Scientist: The residue that catches my eye is an exposed isoleucine on a helix crowded with glutamates. It belongs to a putative signal transducing protein from Alkaliphilus, possibly just one domain of it.

The target sequence is MDEKWAKLVNIDDPIEAAIIQDILKNEGVETKSRLKDNAEYMKHITGNILSTQGIDIFVVEKDIENATEIIRIYREEIQVEEDDI

The starting antibody Fv is VH: EVQLQESGPSLVKPSQTLSLTCSVTGDSISSNAWSWIRKFPGNKLEYMGYILLSGRTRYHPSLKSRISITRDTSKNQHYLQLSSVTTEDTATYYCANLLGDYWGEGTLVTVSA VL: DIVLTQSPATLSVTPGDSVSLSCRASQSVDNYLHWYQQKSHESPRLLIKYTSTLESGIPSRFSGSGSGTDFTLSINSVETEDFGMYFCQQRKNALATFGGGTKLEIK

The predicted pose of the binder on its target:
């Protein structure tokens, strides 16, 4: 069975996108990423990501719901930790 | 197909620790997260907490000092411990996955002297 | 905490009737509102997720609608197997909360 990949989220900040992919990997969810408008070409030329539409993160379609909830859990936990400091 | 089954004592005395096991079959515990929910007499449901695949946990604030959720991936089991129980902890206890599309059958635990 | 208030507490109907069950949240839960059915001596069964998405295997006579704070579960032409308890659940917060339930019973 060929599994379909679906867009989970678009992230503007490449550092945040990498963090989200690491979080998902740590929770057992495989991901792929793609720059939305060929900004990878501009990255190689300028050393900066120049996409105005961000980075798309993809998961296998069956993992969409789990991945969404994991991201929400981690984002809520970050907010709680900041408030406690 | 995933199946969940709770097990443990049906009667616990006040001040003791309630200990329950959730056994998962038909899928590995490598599913992302598992939770415990209880239903009180009168049909009130309370979400007690969860454990993620990474081992991270979060607990209902009213239970935070008394609750522990743990897992053993080699046995496909996760566990609930609730210390210092009172009669108000009498409920049917369920395990479920995080998304709530798989639930165990539930086990009634009565706290009585 | 986000409080979910379900109404009515009990709804008595004849098979074939169409019904609506209400769930109201004390603050916005966006679309993170789910519906469960629980029959006597059974565990809860997920019916509707994210306000309006029908869970796989659930009959199309069930539907969900609403947004923010006001949500409705609708059953078109109630069947005898539909009698039981119905709970809404919010998952806007990682620690979910449930409504008090609506009992759907035969008239």
């Amino acid at each position: 069975m060929d599994e379909k990949w679906a867009k989970l989220v678009n992230i503007d900040d490449p550092i945040e996108a990498a963090i989200i992919q690491d979080i998902l990997k740590n929770e057992g969810v495989e991901t792929k990423s793609r720059l939305k408008d060929n900004a990878e070409y501009m990255k190689h030329i300028t050393g900066n990501i120049l996409s105005t539409q961000g980075i798309d993160i993809f998961v296998v379609e069956k993992d969409i719901e789990n991945a969404t909830e994991i991201i929400r859990i981690y984002r809520e936990e970050i907010q709680v930790e900041e408030d406690d400091i | 197909e995933v199946q969940l089954q709770e097990s443990g004592p049906s009667l616990v005395k006040p001040s003791q620790t309630l200990s329950l096991t959730c056994s998962v079959t038909g899928d590995s515990i490598s599913s992302n997260a598992w939770s415990w929910i209880r239903k009180f007499p009168g049909n009130k449901l309370e979400y007690m907490g969860y454990i993620l695949l990474s081992g991270r946990t979060r607990y209902h604030p009213s239970l935070k000092s008394r609750i522990s959720i743990t897992r053993d991936t080699s046995k496909n089991q996760h566990y609930l411990q609730l210390s210092s129980v009172t009669t108000e902890d009498t409920a049917t206890y369920y395990c479920a996955n995080l998304l709530g599309d798989y639930w165990g059958e539930g086990t009634l635990v009565t706290v009585s002297a | 905490d986000i409080v979910l208030t379900q109404s009515p507490a009990t709804l008595s109907v004849t098979p074939g009737d169409s019904v609506s069950l209400s769930c109201r949240a004390s603050q916005s839960v966006d679309n993170y509102l789910h519906w469960y059915q629980q029959k006597s001596h059974e565990s809860p069964r997920l019916l509707i997720k994210y306000t309006s998405t029908l869970e796989s295997g659930i009959p199309s006579r069930f539907s969900g609608s609403g947004s923010g704070t006001d949500f409705t579960l609708s059953i078109n032409s109630v069947e005898t197997e539909d009698f039981g308890m119905y709970f809404c659940q919010q998952r806007k917060n990682a620690l979910a909360t449930f409504g008090g339930g609506t009992k759907l019973e035969i008239k």

Colleague: That is Ile73, near the acidic Glu65, Glu69, Glu76 and Glu77, with Glu27 on another helix. Numbering is sequential along each chain; binder residues carry VH or VL, and the rest are the target's. All structures and outcomes here are computed, with no experiment behind them.

Scientist: What does the mutation VH Ala33→His do in CDR-H1?

Colleague: It is predicted to bind more tightly than the start. Alanine makes no lasting contact, whereas histidine rests against Glu27 and Ile70 and hydrogen-bonds to the Glu27 backbone. Filling that space with a polar ring apparently outweighs losing the bond from VH Asn32 to Asn66. This becomes the parent, the design that the next round builds on and is compared with.

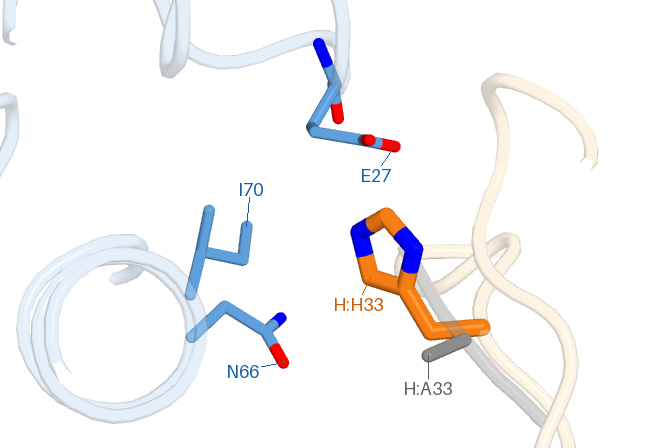
VH Ala33→His beside Glu27, Asn66 and Ile70, with the old side chain gray, the new one orange and target residues blue. Dashes in these pictures mark polar contacts in a single prediction; some don't hold up in repeat predictions, and the text doesn't count them.

Scientist: And VH Tyr50→Ala + VL Tyr50→Glu?

Colleague: That pair is predicted to bind more weakly, so the parent stays. VH Ala50 gives up the tyrosine's contacts with Ile73 and Glu77. VL Glu50 only grazes Thr68, where tyrosine touched Glu65 and hydrogen-bonded to Glu69. VH His33 also loses its backbone bond, and new packing elsewhere evidently doesn't compensate.

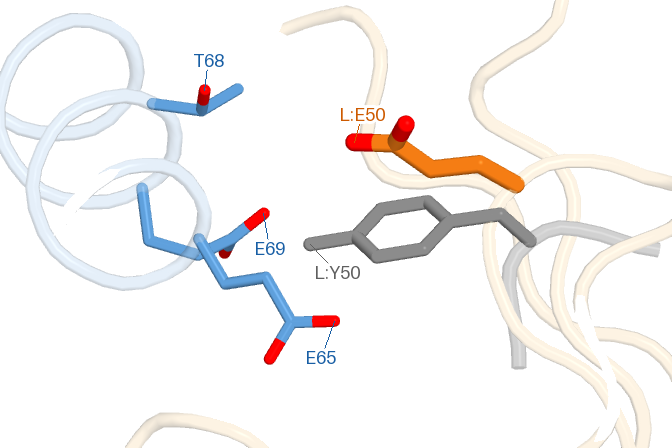
VL Tyr50→Glu with Glu65, Thr68 and Glu69.

Scientist: What about VH Gly100→Ile + VL Asn93→Gln, in the CDR3 loops?

Colleague: Together they are predicted to bind more tightly, and both pass into the new parent. Their own contacts don't explain it: VH position 100 has no stable target contact either way, and VL Gln93 loses a backbone bond to Arg72. The effect may be indirect, since VH Leu98 now reaches Glu69 and VL Tyr50 shifts its hydrogen bond from Glu69 to Glu65. Neither mutation can be credited alone.

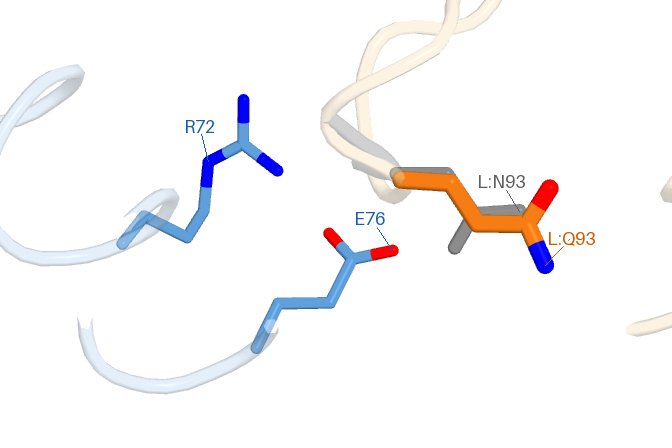
VL Asn93→Gln with Arg72 and Glu76.

Scientist: How does VH Leu52→Tyr + VH Leu98→Val fare?

Colleague: It is predicted to bind much more weakly. VH Tyr52 keeps Glu27 and Ile73 and adds Ile70, but the shorter VH Val98 leaves Glu69 and hardly reaches Ile73. VH Arg56 also loses its hydrogen bond to Tyr74. Either thinner packing or a crowding ring could be responsible.

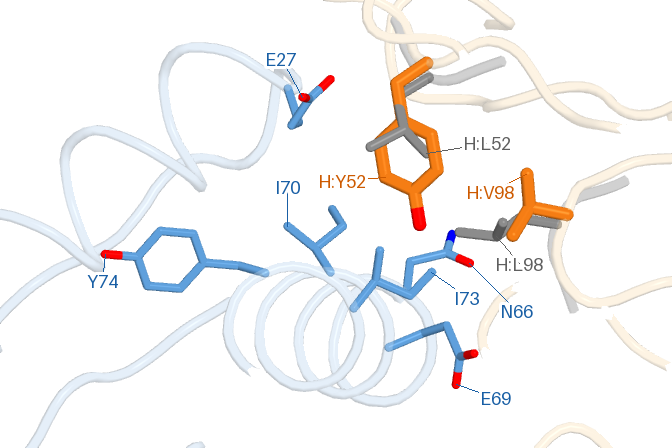
VH Leu52→Tyr + VH Leu98→Val among Glu27, Asn66, Glu69, Ile70, Ile73 and Tyr74.

Scientist: And VH Leu52→Val by itself?

Colleague: Much weaker binding is predicted. Leucine in this CDR-H2 position spans Glu27 and Ile73, while valine touches only Glu27, and the VH Arg56 bond to Tyr74 goes again. Leucine's length and shape seem to matter, beyond simply being hydrophobic.

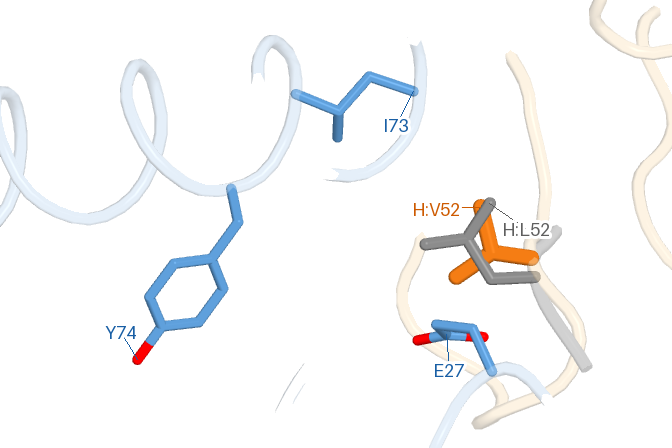
VH Leu52→Val with Glu27, Ile73 and Tyr74.

Scientist: Next is VH Leu53→Asn + VH Leu98→Arg.

Colleague: This is predicted to bind more weakly than the parent. VH Asn53 preserves the Glu27 contacts, and VH Arg98 forms a salt bridge with Glu69 while still touching Ile73. The contacts don't account for the drop, though partly burying a charge beside isoleucine may be costly.

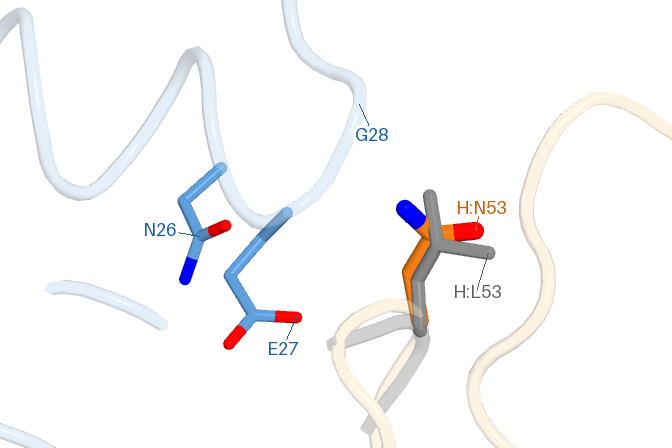
VH Leu53→Asn with Asn26, Glu27 and Gly28.

Scientist: What happens with VH Ser31→Asp + VL Arg91→Glu?

Colleague: The prediction is weaker binding. VH Asp31 gains a hydrogen bond to Asn66, which serine only brushed. VL Glu91 pairs with Arg72, but it replaces a salt bridge to Glu69 with a nearby like charge, and VL Tyr50 lets go of Glu65. Repulsion is a plausible cause.

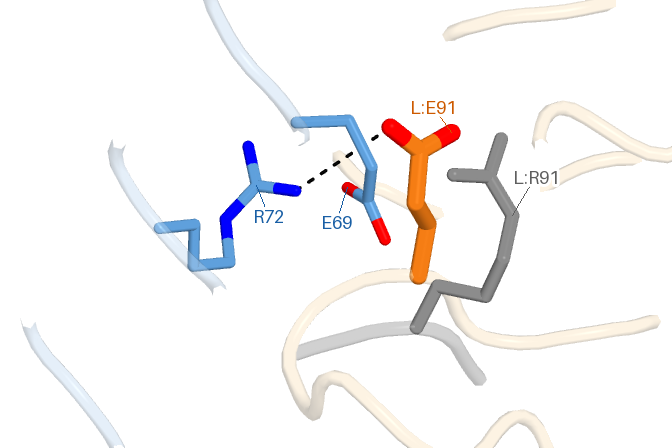
VL Arg91→Glu with Glu69 and Arg72.

Scientist: And VH Ser31→Asn + VH Tyr50→Trp?

Colleague: They are predicted to bind far more weakly. VH Asn31 finds no lasting partner. VH Trp50 still lies against Ile73, but VH Leu52 loses that residue, and the bonds from VH His33 to Glu27 and VH Arg56 to Tyr74 disappear, despite a new bridge from VH Arg58 to Glu77. The larger ring may displace its neighbours.

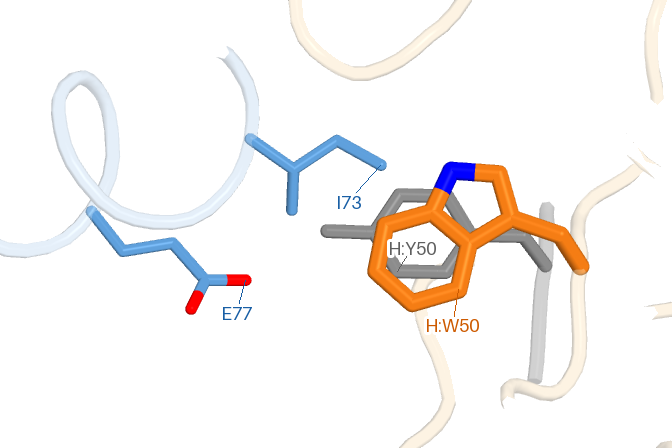
VH Tyr50→Trp with Ile73 and Glu77.

Scientist: What about VH Ser54→Asn?

Colleague: It too is predicted to bind much more weakly. Asparagine retains serine's backbone and side-chain hydrogen bonds to Glu27, presses closer to it, and adds a bond to Tyr74. Those contacts leave the result unexplained, and they show that extra bonds need not improve a design.

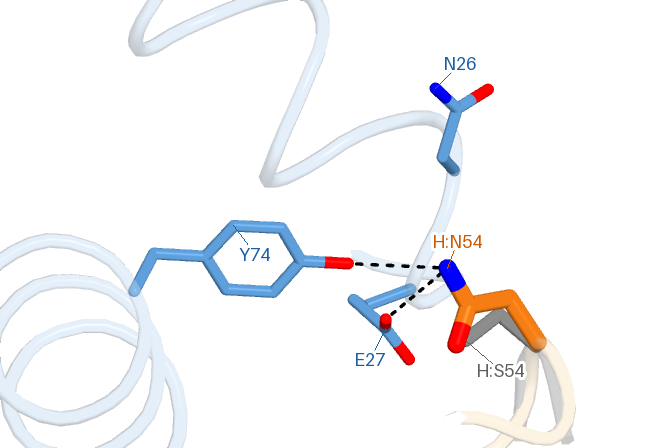
VH Ser54→Asn with Asn26, Glu27 and Tyr74.

Scientist: How about VH Ser31→Asn + VH His33→Asn?

Colleague: That combination is predicted to bind more weakly. VH Asn31 now hydrogen-bonds to Asn66, but VH Asn33 merely skims Glu27, Asn66 and Ile70. The smaller amide probably cannot replace histidine's packing and its bond to the Glu27 backbone.

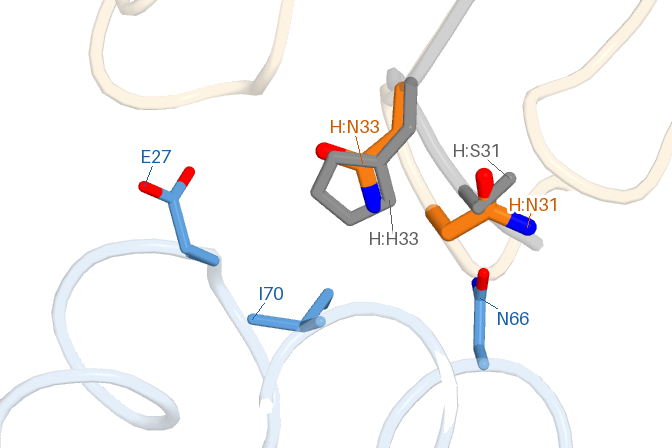
VH Ser31→Asn + VH His33→Asn with Glu27, Asn66 and Ile70.

Scientist: And VH Arg56→Tyr?

Colleague: Binding is predicted to be far weaker. The variant has no reliable modelled placement, so its contacts are unknown. Arginine lies along Tyr74, hydrogen-bonds to it and forms a salt bridge with Glu77, which neutral tyrosine cannot do.

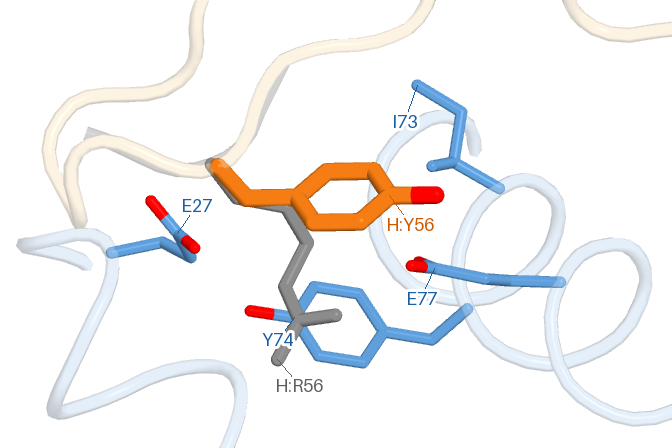
VH Arg56→Tyr laid onto the parent's pose, with Glu27, Ile73, Tyr74 and Glu77.

Scientist: What does VL Lys49→His + VL Ala94→His do?

Colleague: The pair is predicted to bind much more weakly, and in a different orientation. In the parent, framework VL Lys49 bridges to Glu65, while VL Ala94 sits against Ile73 with a backbone bond to Glu76. Now VL His49 meets Lys43 and Thr46, and VL His94 meets Glu16 and Ile19. Lost charge or added bulk might destabilize the original arrangement.

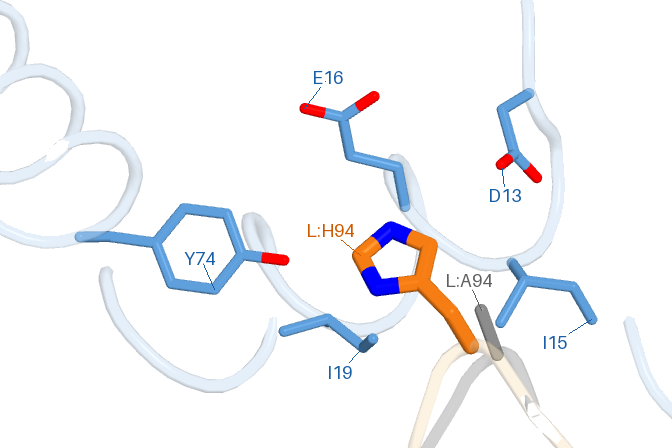
VL Ala94→His with the parent laid onto the new pose, near Asp13, Ile15, Glu16, Ile19 and Tyr74.

Scientist: And VH His33→Leu?

Colleague: It is predicted to bind far more weakly. Leucine abandons Glu27 and Ile70 and just grazes Ile73, while VH Arg56 loses its Tyr74 bond and VH Leu99 leaves Asn66. Considering alanine and asparagine too, this spot seems to need both histidine's shape and its hydrogen bonding.

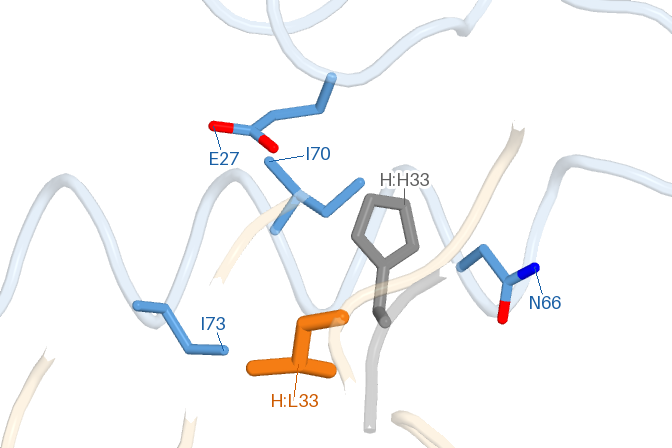
VH His33→Leu with Glu27, Asn66, Ile70 and Ile73.

Scientist: What about VH Leu53→Tyr + VH Leu99→Arg?

Colleague: The prediction is much weaker binding, with no trustworthy placement to inspect. In the parent, VH Leu53 contacts Glu27, and VH Leu99 nestles among Glu65, Asn66 and Glu69. This round alone cannot separate the mutations.

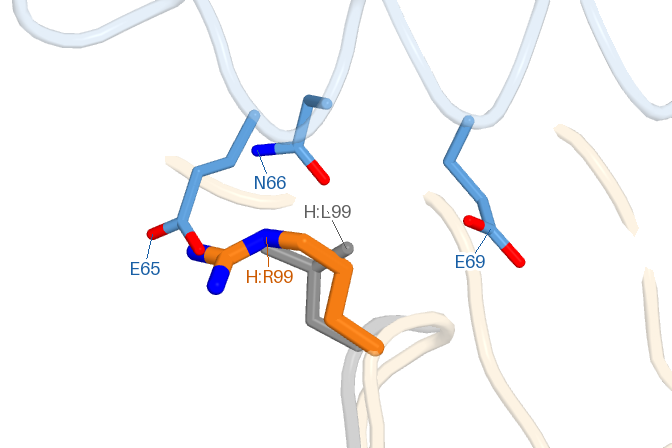
VH Leu99→Arg laid onto the parent's pose, with Glu65, Asn66 and Glu69.

Scientist: And VH Leu53→Tyr alone?

Colleague: It is predicted to bind about as tightly as the parent, which stays. Tyrosine keeps the Glu27 contacts, including the backbone bond, and also touches Gly28. That points to VH Arg99, alone or in combination, as the previous round's problem. Nearby glutamates apparently don't guarantee that an arginine fits.

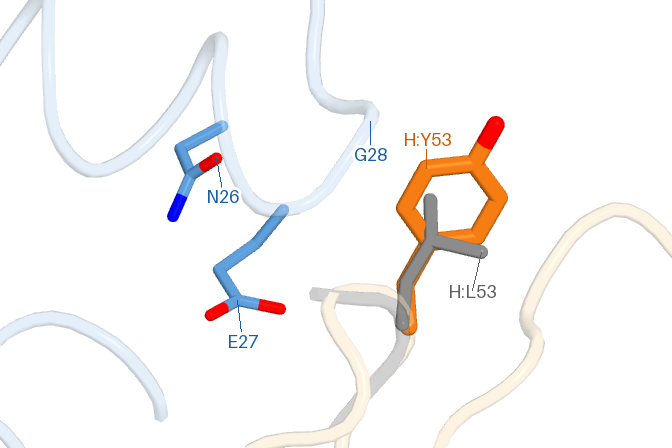
VH Leu53→Tyr with Asn26, Glu27 and Gly28.

Scientist: How does VH Arg56→Glu compare?

Colleague: This one is predicted to bind far more weakly. The Tyr74 contacts vanish, and the salt bridge with Glu77 gives way to like charges close together. VH Leu98 also loses Glu69, and VL Tyr50 its bond to Glu65. Together with the tyrosine result, this suggests the position needs a long, positive side chain.

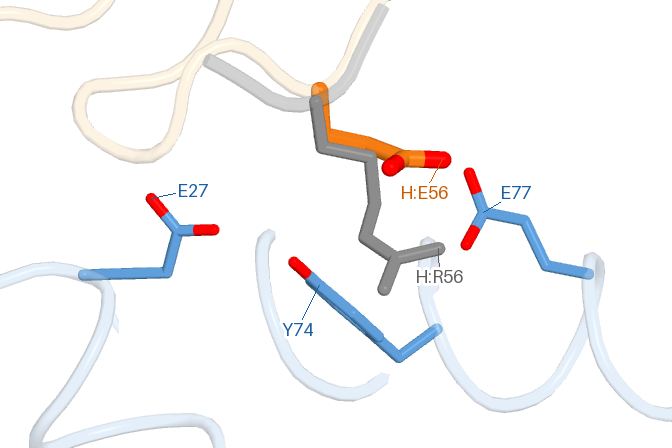
VH Arg56→Glu with Glu27, Tyr74 and Glu77.

Scientist: And VL Arg91→Tyr + VL Lys92→Tyr?

Colleague: They are predicted to bind more weakly. VL Tyr91 touches Glu69 without a salt bridge, and both positions lose their backbone bonds to Arg72. The rings may shift CDR-L3 as well as removing its positive charges.

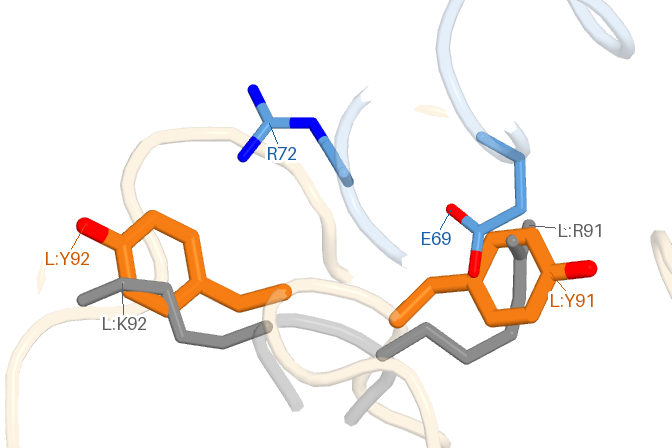
VL Arg91→Tyr + VL Lys92→Tyr with Glu69 and Arg72.

Scientist: Which design comes out best overall?

Colleague: The one carrying VH Ala33→His + VH Gly100→Ile + VL Asn93→Gln. It is predicted to bind much more tightly than the start, though confidence in its modelled interface is only moderate.

Its sequence is VH: EVQLQESGPSLVKPSQTLSLTCSVTGDSISSNHWSWIRKFPGNKLEYMGYILLSGRTRYHPSLKSRISITRDTSKNQHYLQLSSVTTEDTATYYCANLLIDYWGEGTLVTVSA VL: DIVLTQSPATLSVTPGDSVSLSCRASQSVDNYLHWYQQKSHESPRLLIKYTSTLESGIPSRFSGSGSGTDFTLSINSVETEDFGMYFCQQRKQALATFGGGTKLEIK

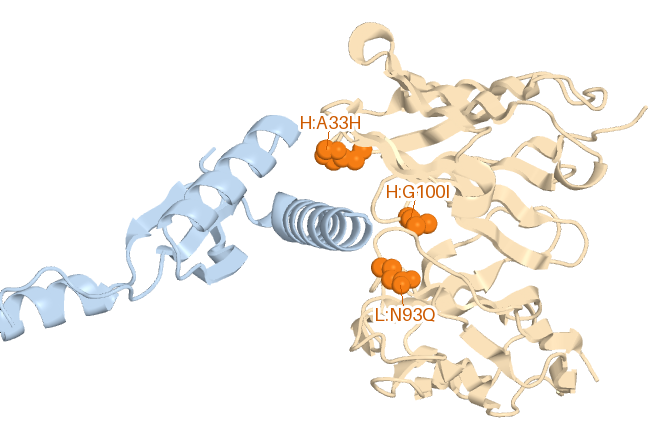
The whole final complex, with the target pale blue, the binder pale orange and side chains that differ from the start as orange spheres.

Scientist: So what does this target want from a binder?

Colleague: The predictions favor close, mostly hydrophobic packing around Ile73, from VH Tyr50, VH Leu52, VH Leu98 and VL Ala94, with VH Leu99 alongside. At Glu27 they favor VH His33 and the small VH Ser54, while VH position 53 accepts leucine or tyrosine. Positive side chains meet the acidic rim: VH Arg56 at Glu77, the best supported by single mutations, plus VH Arg58 at Glu76, VL Arg91 at Glu69 and VL Lys49 at Glu65.

They argue against placing acids beside those glutamates and against shortening VH Leu52. Less certainly, since those mutations came in pairs, they disfavor larger rings around Ile73 and arginine in place of the CDR-H3 leucines.